Biochemist: The target is a MoaD/ThiS family protein from a Bacillota bacterium: MARIVLHLTLRKHAEEKEIELSLQEPMPLLGFLASRQIPADQVGLVVRNGRWEDKNTCLIHNDDRIELFPFLQGG

The starting design is a 90-residue helical minibinder: SVRMLQEELAQLILDRVDEIERSGSSADSLRVVRGLRRNAEAFQRGEISFRRFDKNILDWMEVLVVFDPSQRGFFEELKRRFARIRRLMQ

This is the structural model for those sequences.
Amino acid sequence: MARIVLHLTLRKHAEEKEIELSLQEPMPLLGFLASRQIPADQVGLVVRNGRWEDKNTCLIHNDDRIELFPFLQGG
Amino acid sequence: SVRMLQEELAQLILDRVDEIERSGSSADSLRVVRGLRRNAEAFQRGEISFRRFDKNILDWMEVLVVFDPSQRGFFEELKRRFARIRRLMQ
């Protein structure tokens, strides 16, 4: 299963910090966000399997771990 | 004094950032420690308030521990130190 973890202020968009998703084929991250009514414009950082990823091109594969963060200041 | 504790905390963070940079950390971790450094230095220069420094550091530490779980102990230590200073500022 894919695991999508919401960090910091993004946690308000789900009842649980970690969302599990069973995928038969890769899914665009933006499609996942829309399906869960998570505002894509509030997602600033995407970490897929321990590496920085581009929000707009990220595909979620089954068994991925995706960590999502809002925009951070001072970076 | 509270100001002294705030300065000690900023220096503690800069010392840890220097250590991480020396340790041959991944490019992704180094991006995060730049955020930590900029915020600690901005606070020392009076460019941001302690409250802004507090929030920004803890936010960036949440990112750092994703890339480097060995830093979780330091993150918990920082939470305790910031909480102590917040109480003294009330």

Where do they meet?

Structural biologist: The structures and binding outcomes here are all computed, not measured. The target offers strand residues His7, Val47, Glu67 and Phe69, loop residues Leu8 and Gly50 to Trp52, and a tail from Leu72 to Gly75.

From the binder's second helix, Asp28 and Arg31 meet target Trp52, while Arg38 reaches Gly75. On its third helix, Asn56 and Trp60 hold the tail, Asp59 touches Leu8, and Val63, Val66 and Phe67 cover the patch around Phe69 and Val47. Binder Glu62 hydrogen-bonds to His7 and forms a salt bridge with target Arg11.

Biochemist: What does Ser29→Lys/Ala40→Val/Phe75→Lys do to the binder?

Structural biologist: Predicted affinity rises, making this variant the current lead. None of these positions keeps a contact with the target, before or after. Elsewhere, binder Asp28 and Asn39 gain hydrogen bonds to the backbone of target Trp52 and Gln73, respectively, while Glu62 loses its bond to His7. The effect may be indirect, and no single swap can take the credit.

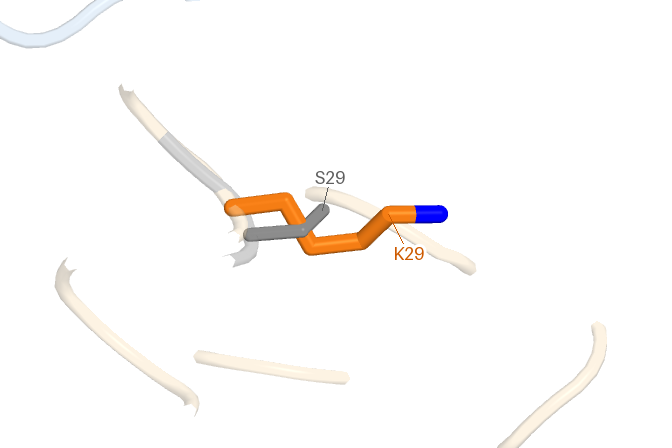
Ser29→Lys has no target residue near enough to draw; close-ups show the old side chain in gray, the new in orange and target residues in blue. Dashes in these pictures mark polar contacts in a single prediction; the description keeps to bonds found in a majority of the models.

Biochemist: With those swaps kept, what about Glu62→His on the third helix?

Structural biologist: Predicted affinity falls. In the current lead, Glu62 rests against target Leu8. Histidine keeps that contact, adds Phe69 and hydrogen-bonds to His7. Losing the negative charge near target Arg11 may outweigh those gains, although the salt bridge appears in only some models.

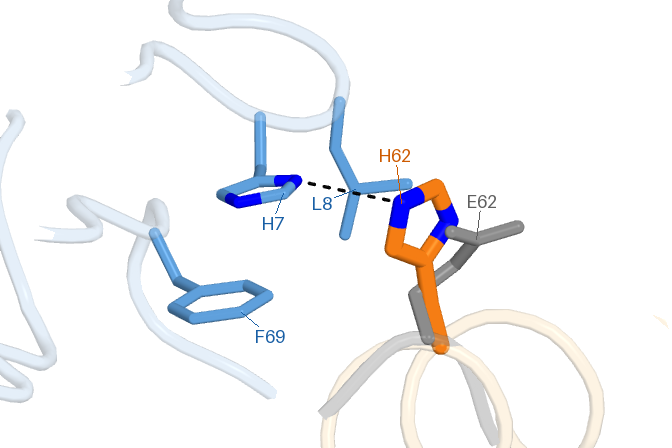
Glu62→His beside target His7, Leu8 and Phe69.

Biochemist: And Ile13→Val/Val40→Ala/Phe67→Leu?

Structural biologist: Predicted affinity is about the same, so the current lead stays. Binder positions 13 and 40 have no lasting target contacts. Phe67 spans target Val47, Gly50, Arg51 and Trp52, whereas the smaller leucine reaches only Val47. That hydrophobic contact may suffice, though the other swaps could mask a cost.

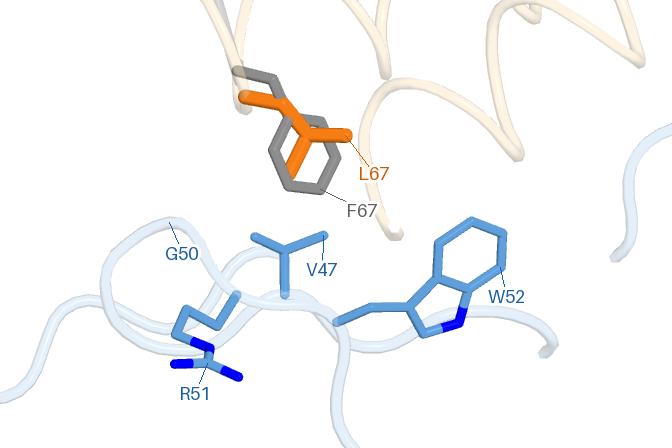
Phe67→Leu with target Val47, Gly50, Arg51 and Trp52.

Biochemist: How does Glu62→Phe fare?

Structural biologist: It brings a large fall in predicted affinity. The ring touches target Leu8, just as glutamate does. Like histidine, it removes the acid, and it cannot hydrogen-bond either, which may explain the heavier penalty near target His7 and Arg11.

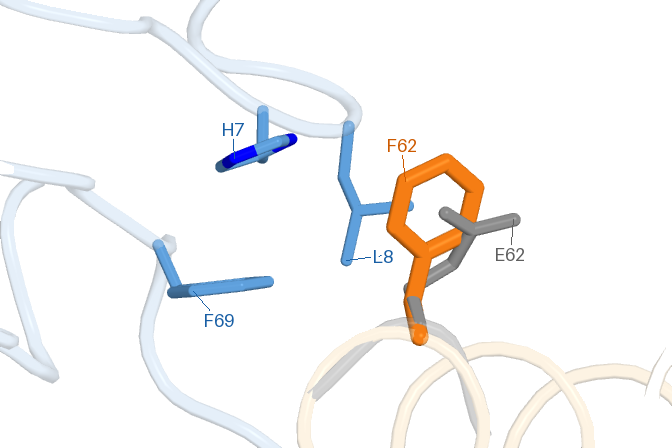
Glu62→Phe near target His7, Leu8 and Phe69.

Biochemist: On the second helix, what comes of Arg31→Trp?

Structural biologist: Predicted affinity hardly moves, and the swap is not kept. Arginine lies against target Trp52, while tryptophan meets Leu45 instead. Binder Glu62 engages His7 and Arg11, but Phe67 loses Trp52 and Asn39 loses its bond to Gln73. The gains and losses plausibly cancel.

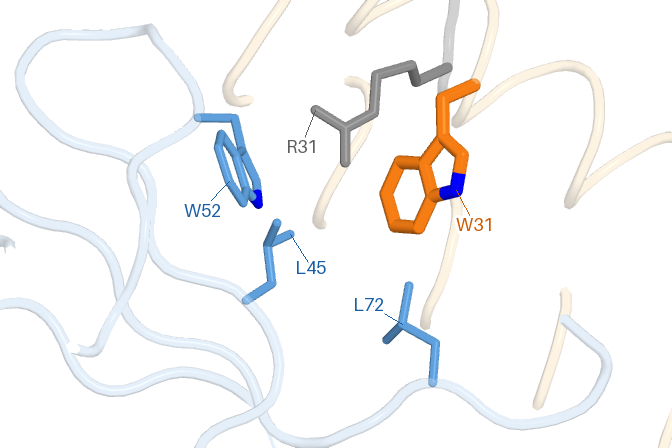
Arg31→Trp among target Leu45, Trp52 and Leu72.

Biochemist: What happens with Asp59→Met?

Structural biologist: Predicted affinity falls. On the third helix, Asp59 touches target Leu8, and methionine extends that contact to Leu72. A hydrophobic side chain would seem suited to those leucines, so the added contact doesn't explain the result. Binder Asn39 does lose its bond to the Gln73 backbone.

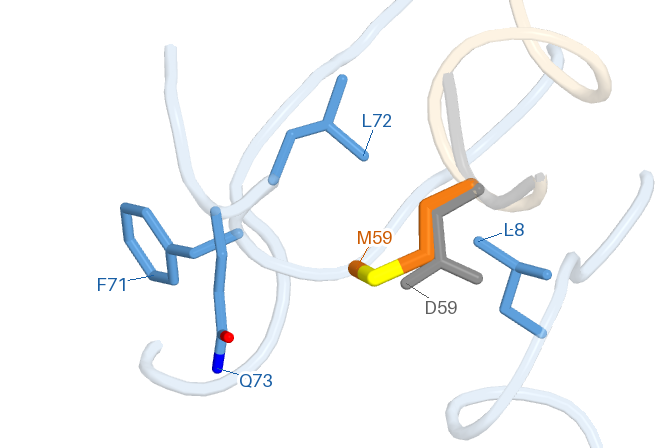
Asp59→Met with target Leu8, Phe71, Leu72 and Gln73.

Biochemist: Suppose the swaps are Asp28→Leu/Arg52→Asn/Asp59→Leu.

Structural biologist: Together they lower predicted affinity. Binder Leu28 spreads over target Val47, Gly50 and Trp52, hydrogen-bonding to Trp52 through its own backbone. Binder position 52 gives up a faint contact with Gln73, and Leu59, like methionine, adds Leu72. Meanwhile binder Phe67 loses Gly50 and Trp52, so Leu28 may be competing for that surface. The blame cannot be divided among the swaps.

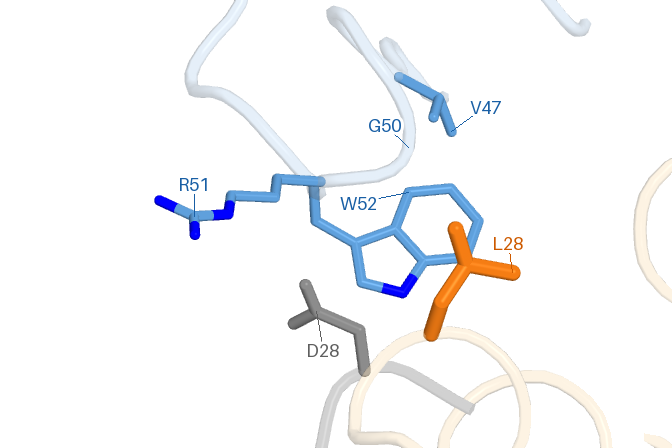
Asp28→Leu next to target Val47, Gly50, Arg51 and Trp52.

Biochemist: What is the result of Trp60→Ile?

Structural biologist: A fall in predicted affinity. Binder Trp60 lies against target Leu72 and hydrogen-bonds to the Gln73 backbone. Isoleucine only grazes Leu72 and has no side-chain donor. Binder Arg52 picks up a bond to Gln73, but that apparently cannot replace the indole's hold on the tail.

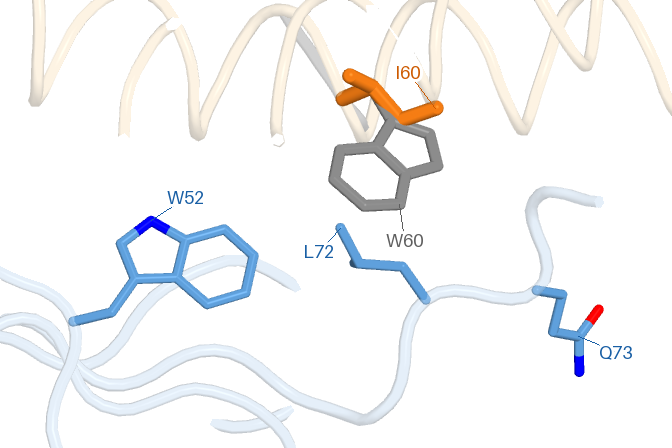
Trp60→Ile with target Trp52, Leu72 and Gln73.

Biochemist: How about Asp28→Val/Asn39→Glu/Arg52→Trp?

Structural biologist: Predicted affinity falls steeply, and the binder cannot be placed reliably, so the new contacts are unknown. In the current lead, Asp28 and Asn39 bond to the backbone of target Trp52 and Gln73, and binder Arg52 brushes Gln73. Disturbing polar contacts at both the loop and the tail may be too much, but that is conjecture.

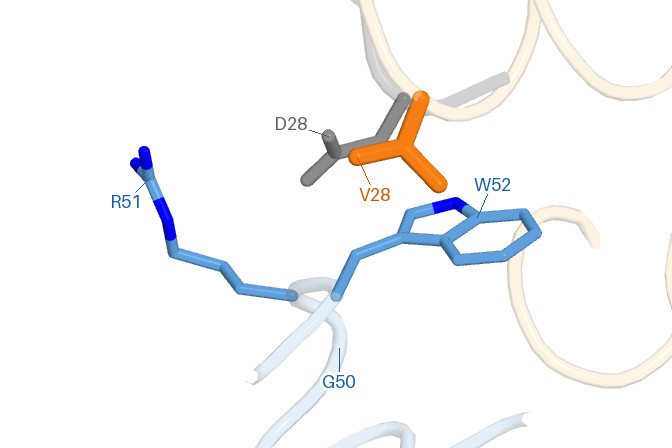
Asp28→Val near target Gly50, Arg51 and Trp52, with the variant laid onto the earlier design's pose.

Biochemist: Where does Asp59→Phe leave things?

Structural biologist: With lower predicted affinity. Beyond aspartate's contact with target Leu8, the ring reaches Leu45, Phe69, Pro70 and Leu72. However, binder Asp28, Asn39 and Trp60 all lose their hydrogen bonds to the target backbone. The bulk may shift the binder enough to spoil those bonds.

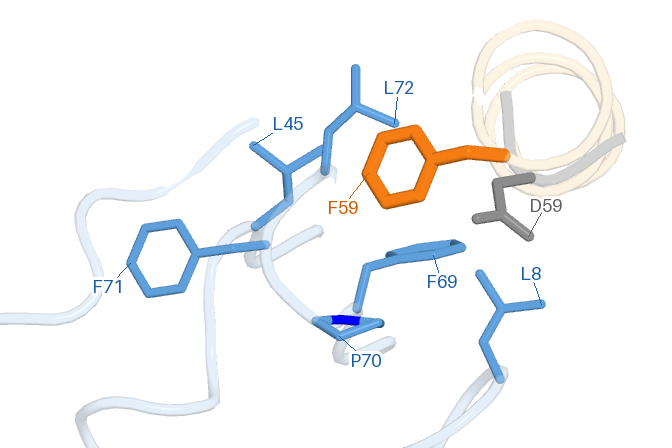
Asp59→Phe among target Leu8, Leu45, Phe69, Pro70, Phe71 and Leu72.

Biochemist: Further along that helix, what does Val66→Ile do?

Structural biologist: It leaves predicted affinity essentially unchanged and is not carried forward. Valine touches target Val47, Glu67 and Phe69, and isoleucine keeps the latter two. Binder Glu62 also slips off Leu8. This spot on the strands seems to tolerate an extra carbon without rewarding it.

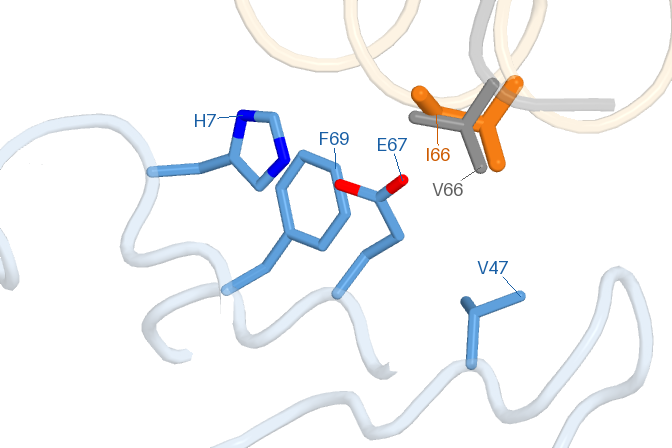
Val66→Ile beside target His7, Val47, Glu67 and Phe69.

Biochemist: And Trp60→Phe?

Structural biologist: Predicted affinity falls. Phenylalanine keeps the contact with target Leu72 but lacks the indole NH that bonds to the Gln73 backbone. Binder Asn39 loses its bond there too. Taken with isoleucine, this suggests that the tail wants a hydrogen-bond donor as well as a hydrophobic surface.

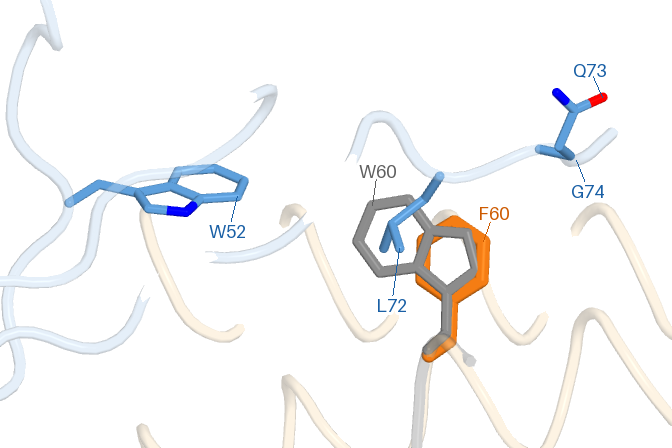
Trp60→Phe with target Trp52, Leu72, Gln73 and Gly74.

Biochemist: What about Asp59→Val?

Structural biologist: Predicted affinity drops sharply. Valine touches target Leu8 as aspartate does, while binder Glu62 loses Leu8 and Asn39 loses its bond to Gln73. Every hydrophobic replacement here has come with a fall, so the acid itself may matter. Valine's branching could also strain the helix, since the contacts alone hardly account for so large a drop.

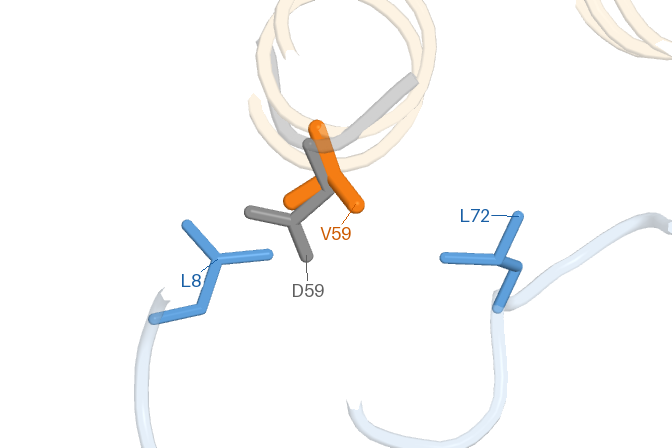
Asp59→Val between target Leu8 and Leu72.

Biochemist: How does Arg38→Ile/Asn56→Met/Val63→Ile turn out?

Structural biologist: The fall in predicted affinity is large. Binder Arg38 skims target Gly74 and Gly75, a contact that isoleucine loses. Met56 meets Leu72 where asparagine meets Gln73, and Ile63 adds Leu72 to valine's contact with Phe69. Removing polar groups beside the tail's backbone may be costly, as may crowding Leu72, but no swap is isolated.

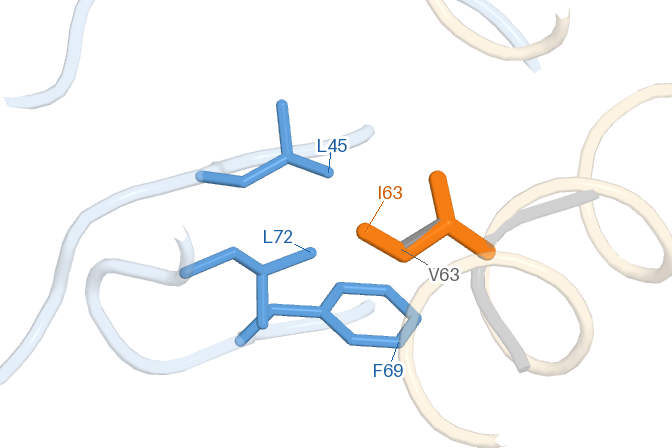
Val63→Ile with target Leu45, Phe69 and Leu72.

Biochemist: On the second helix, what follows from Gly35→Ala?

Structural biologist: Predicted affinity rises, and this variant becomes the current lead. Glycine just brushes target Gly74, while alanine lightly touches both Gly74 and Gly75. Binder Arg52 gains a hydrogen bond to Gln73, Asp59 reaches Leu72, and Asn39 now bonds to the backbone of Gly74 instead of Gln73. The methyl probably steadies the helix while fitting beside the tail's glycines.

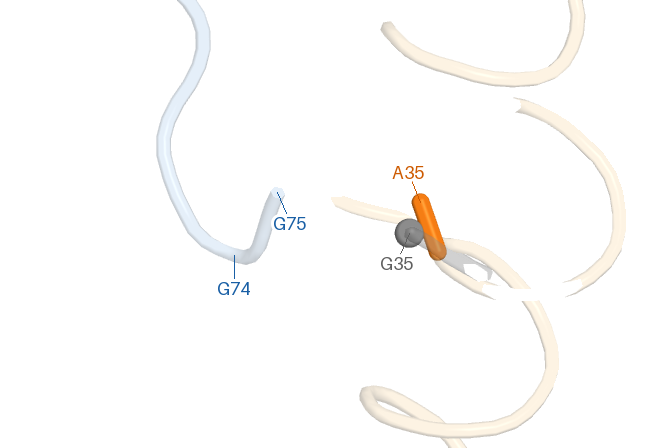
Gly35→Ala next to target Gly74 and Gly75.

Biochemist: With Ala35 in place, what does Asp28→Arg/Arg31→Gln/Asn39→Lys do?

Structural biologist: Predicted affinity falls a long way. Binder Asp28 sits against target Trp52, whereas arginine, despite a backbone bond to Trp52, brings its positive charge close to target Arg51. Gln31 keeps the Trp52 contact. Lys39 trades the Gly74 hydrogen bond for contact with Gln73, which binder Arg52 and Asn56 both release. Charge repulsion is a likely contributor, alongside a looser hold on the tail.

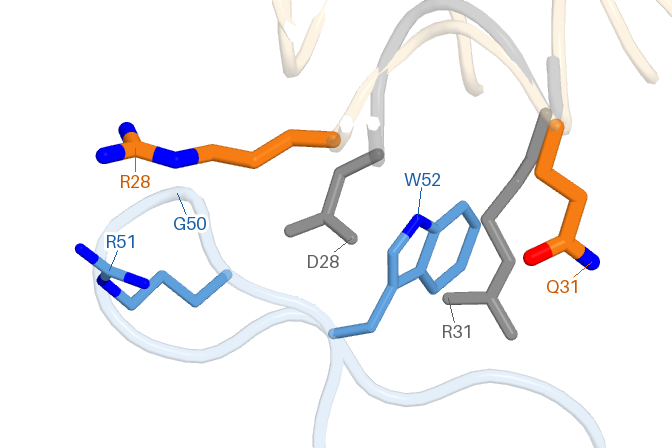
Asp28→Arg and Arg31→Gln near target Gly50, Arg51 and Trp52.

Biochemist: And Arg31→Val/Asn39→His/Arg52→Val?

Structural biologist: Predicted affinity holds roughly steady, so the current lead is retained. Binder Val31 touches target Trp52 as arginine does. Val52 loses arginine's bond to target Gln73, but His39 bonds to that residue's backbone, and binder Arg38 shifts its bond from Gly75 to Gly74, the partner that position 39 leaves. The tail seems to accept different arrangements of donors.

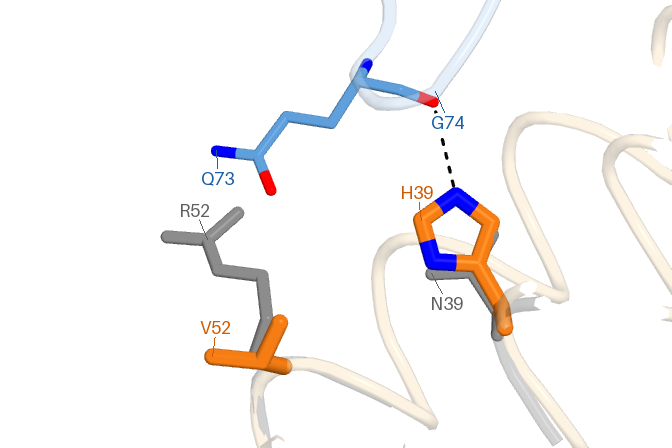
Asn39→His and Arg52→Val with target Gln73 and Gly74.

Biochemist: What is the effect of Val66→Trp?

Structural biologist: A steep fall in predicted affinity. Tryptophan keeps valine's contacts with target Glu67 and Phe69, loses Val47, reaches Arg65 and hydrogen-bonds to His7. Isoleucine also loses Val47 with no evident cost, so excess bulk against the strands is the likelier explanation.

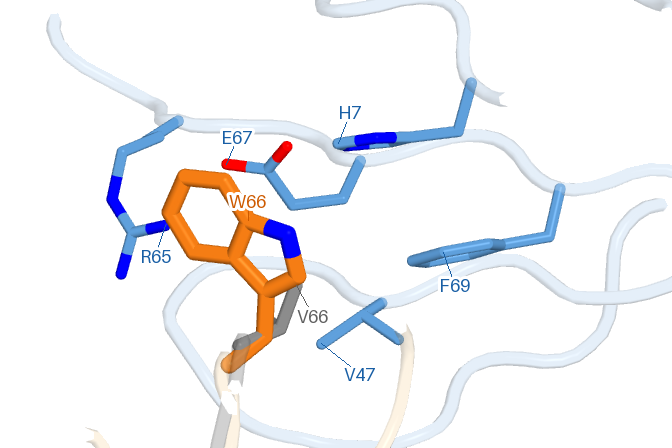
Val66→Trp among target His7, Val47, Arg65, Glu67 and Phe69.

Biochemist: Which design is best overall?

Structural biologist: The one carrying Ser29→Lys/Gly35→Ala/Ala40→Val/Phe75→Lys. Its predicted affinity is far above that of the start, and its interface is modeled with confidence. Its sequence is: SVRMLQEELAQLILDRVDEIERSGSSADKLRVVRALRRNVEAFQRGEISFRRFDKNILDWMEVLVVFDPSQRGFKEELKRRFARIRRLMQ

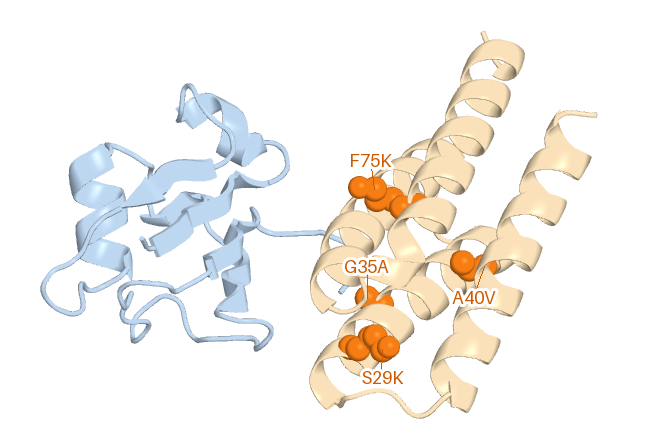
The final complex, with the target pale blue, the binder pale orange and side chains that differ from the start as orange spheres.

Biochemist: So what does this target want from a binder?

Structural biologist: The predictions favor a hydrophobic center with polar partners along the target's tail. Binder Trp60 is central, touching target Leu45, Trp52, Leu72 and Gly75 while bonding to the Gln73 backbone; neither isoleucine nor phenylalanine matches it. Binder Val63, Val66 and Phe67 cover the patch around target Val47 and Phe69. Position 66 suits valine or isoleucine, and position 67 may accept leucine.

Beside the tail, the models favor alanine over glycine at binder position 35, with donors such as Arg38, Asn39 and Arg52 nearby, though their arrangement can vary. Binder Asp28, Arg31 and Val32 meet target Trp52, and position 31 seems tolerant. Near target Leu8, the acids Asp59 and Glu62 outperform every replacement tried.

The predictions argue against hydrophobic swaps at binder position 59, rings at 62, great bulk at 66 and, more tentatively, positive charge at 28 beside target Arg51. Extra contacts alone are a poor guide here, since several variants add them while their predicted affinity falls.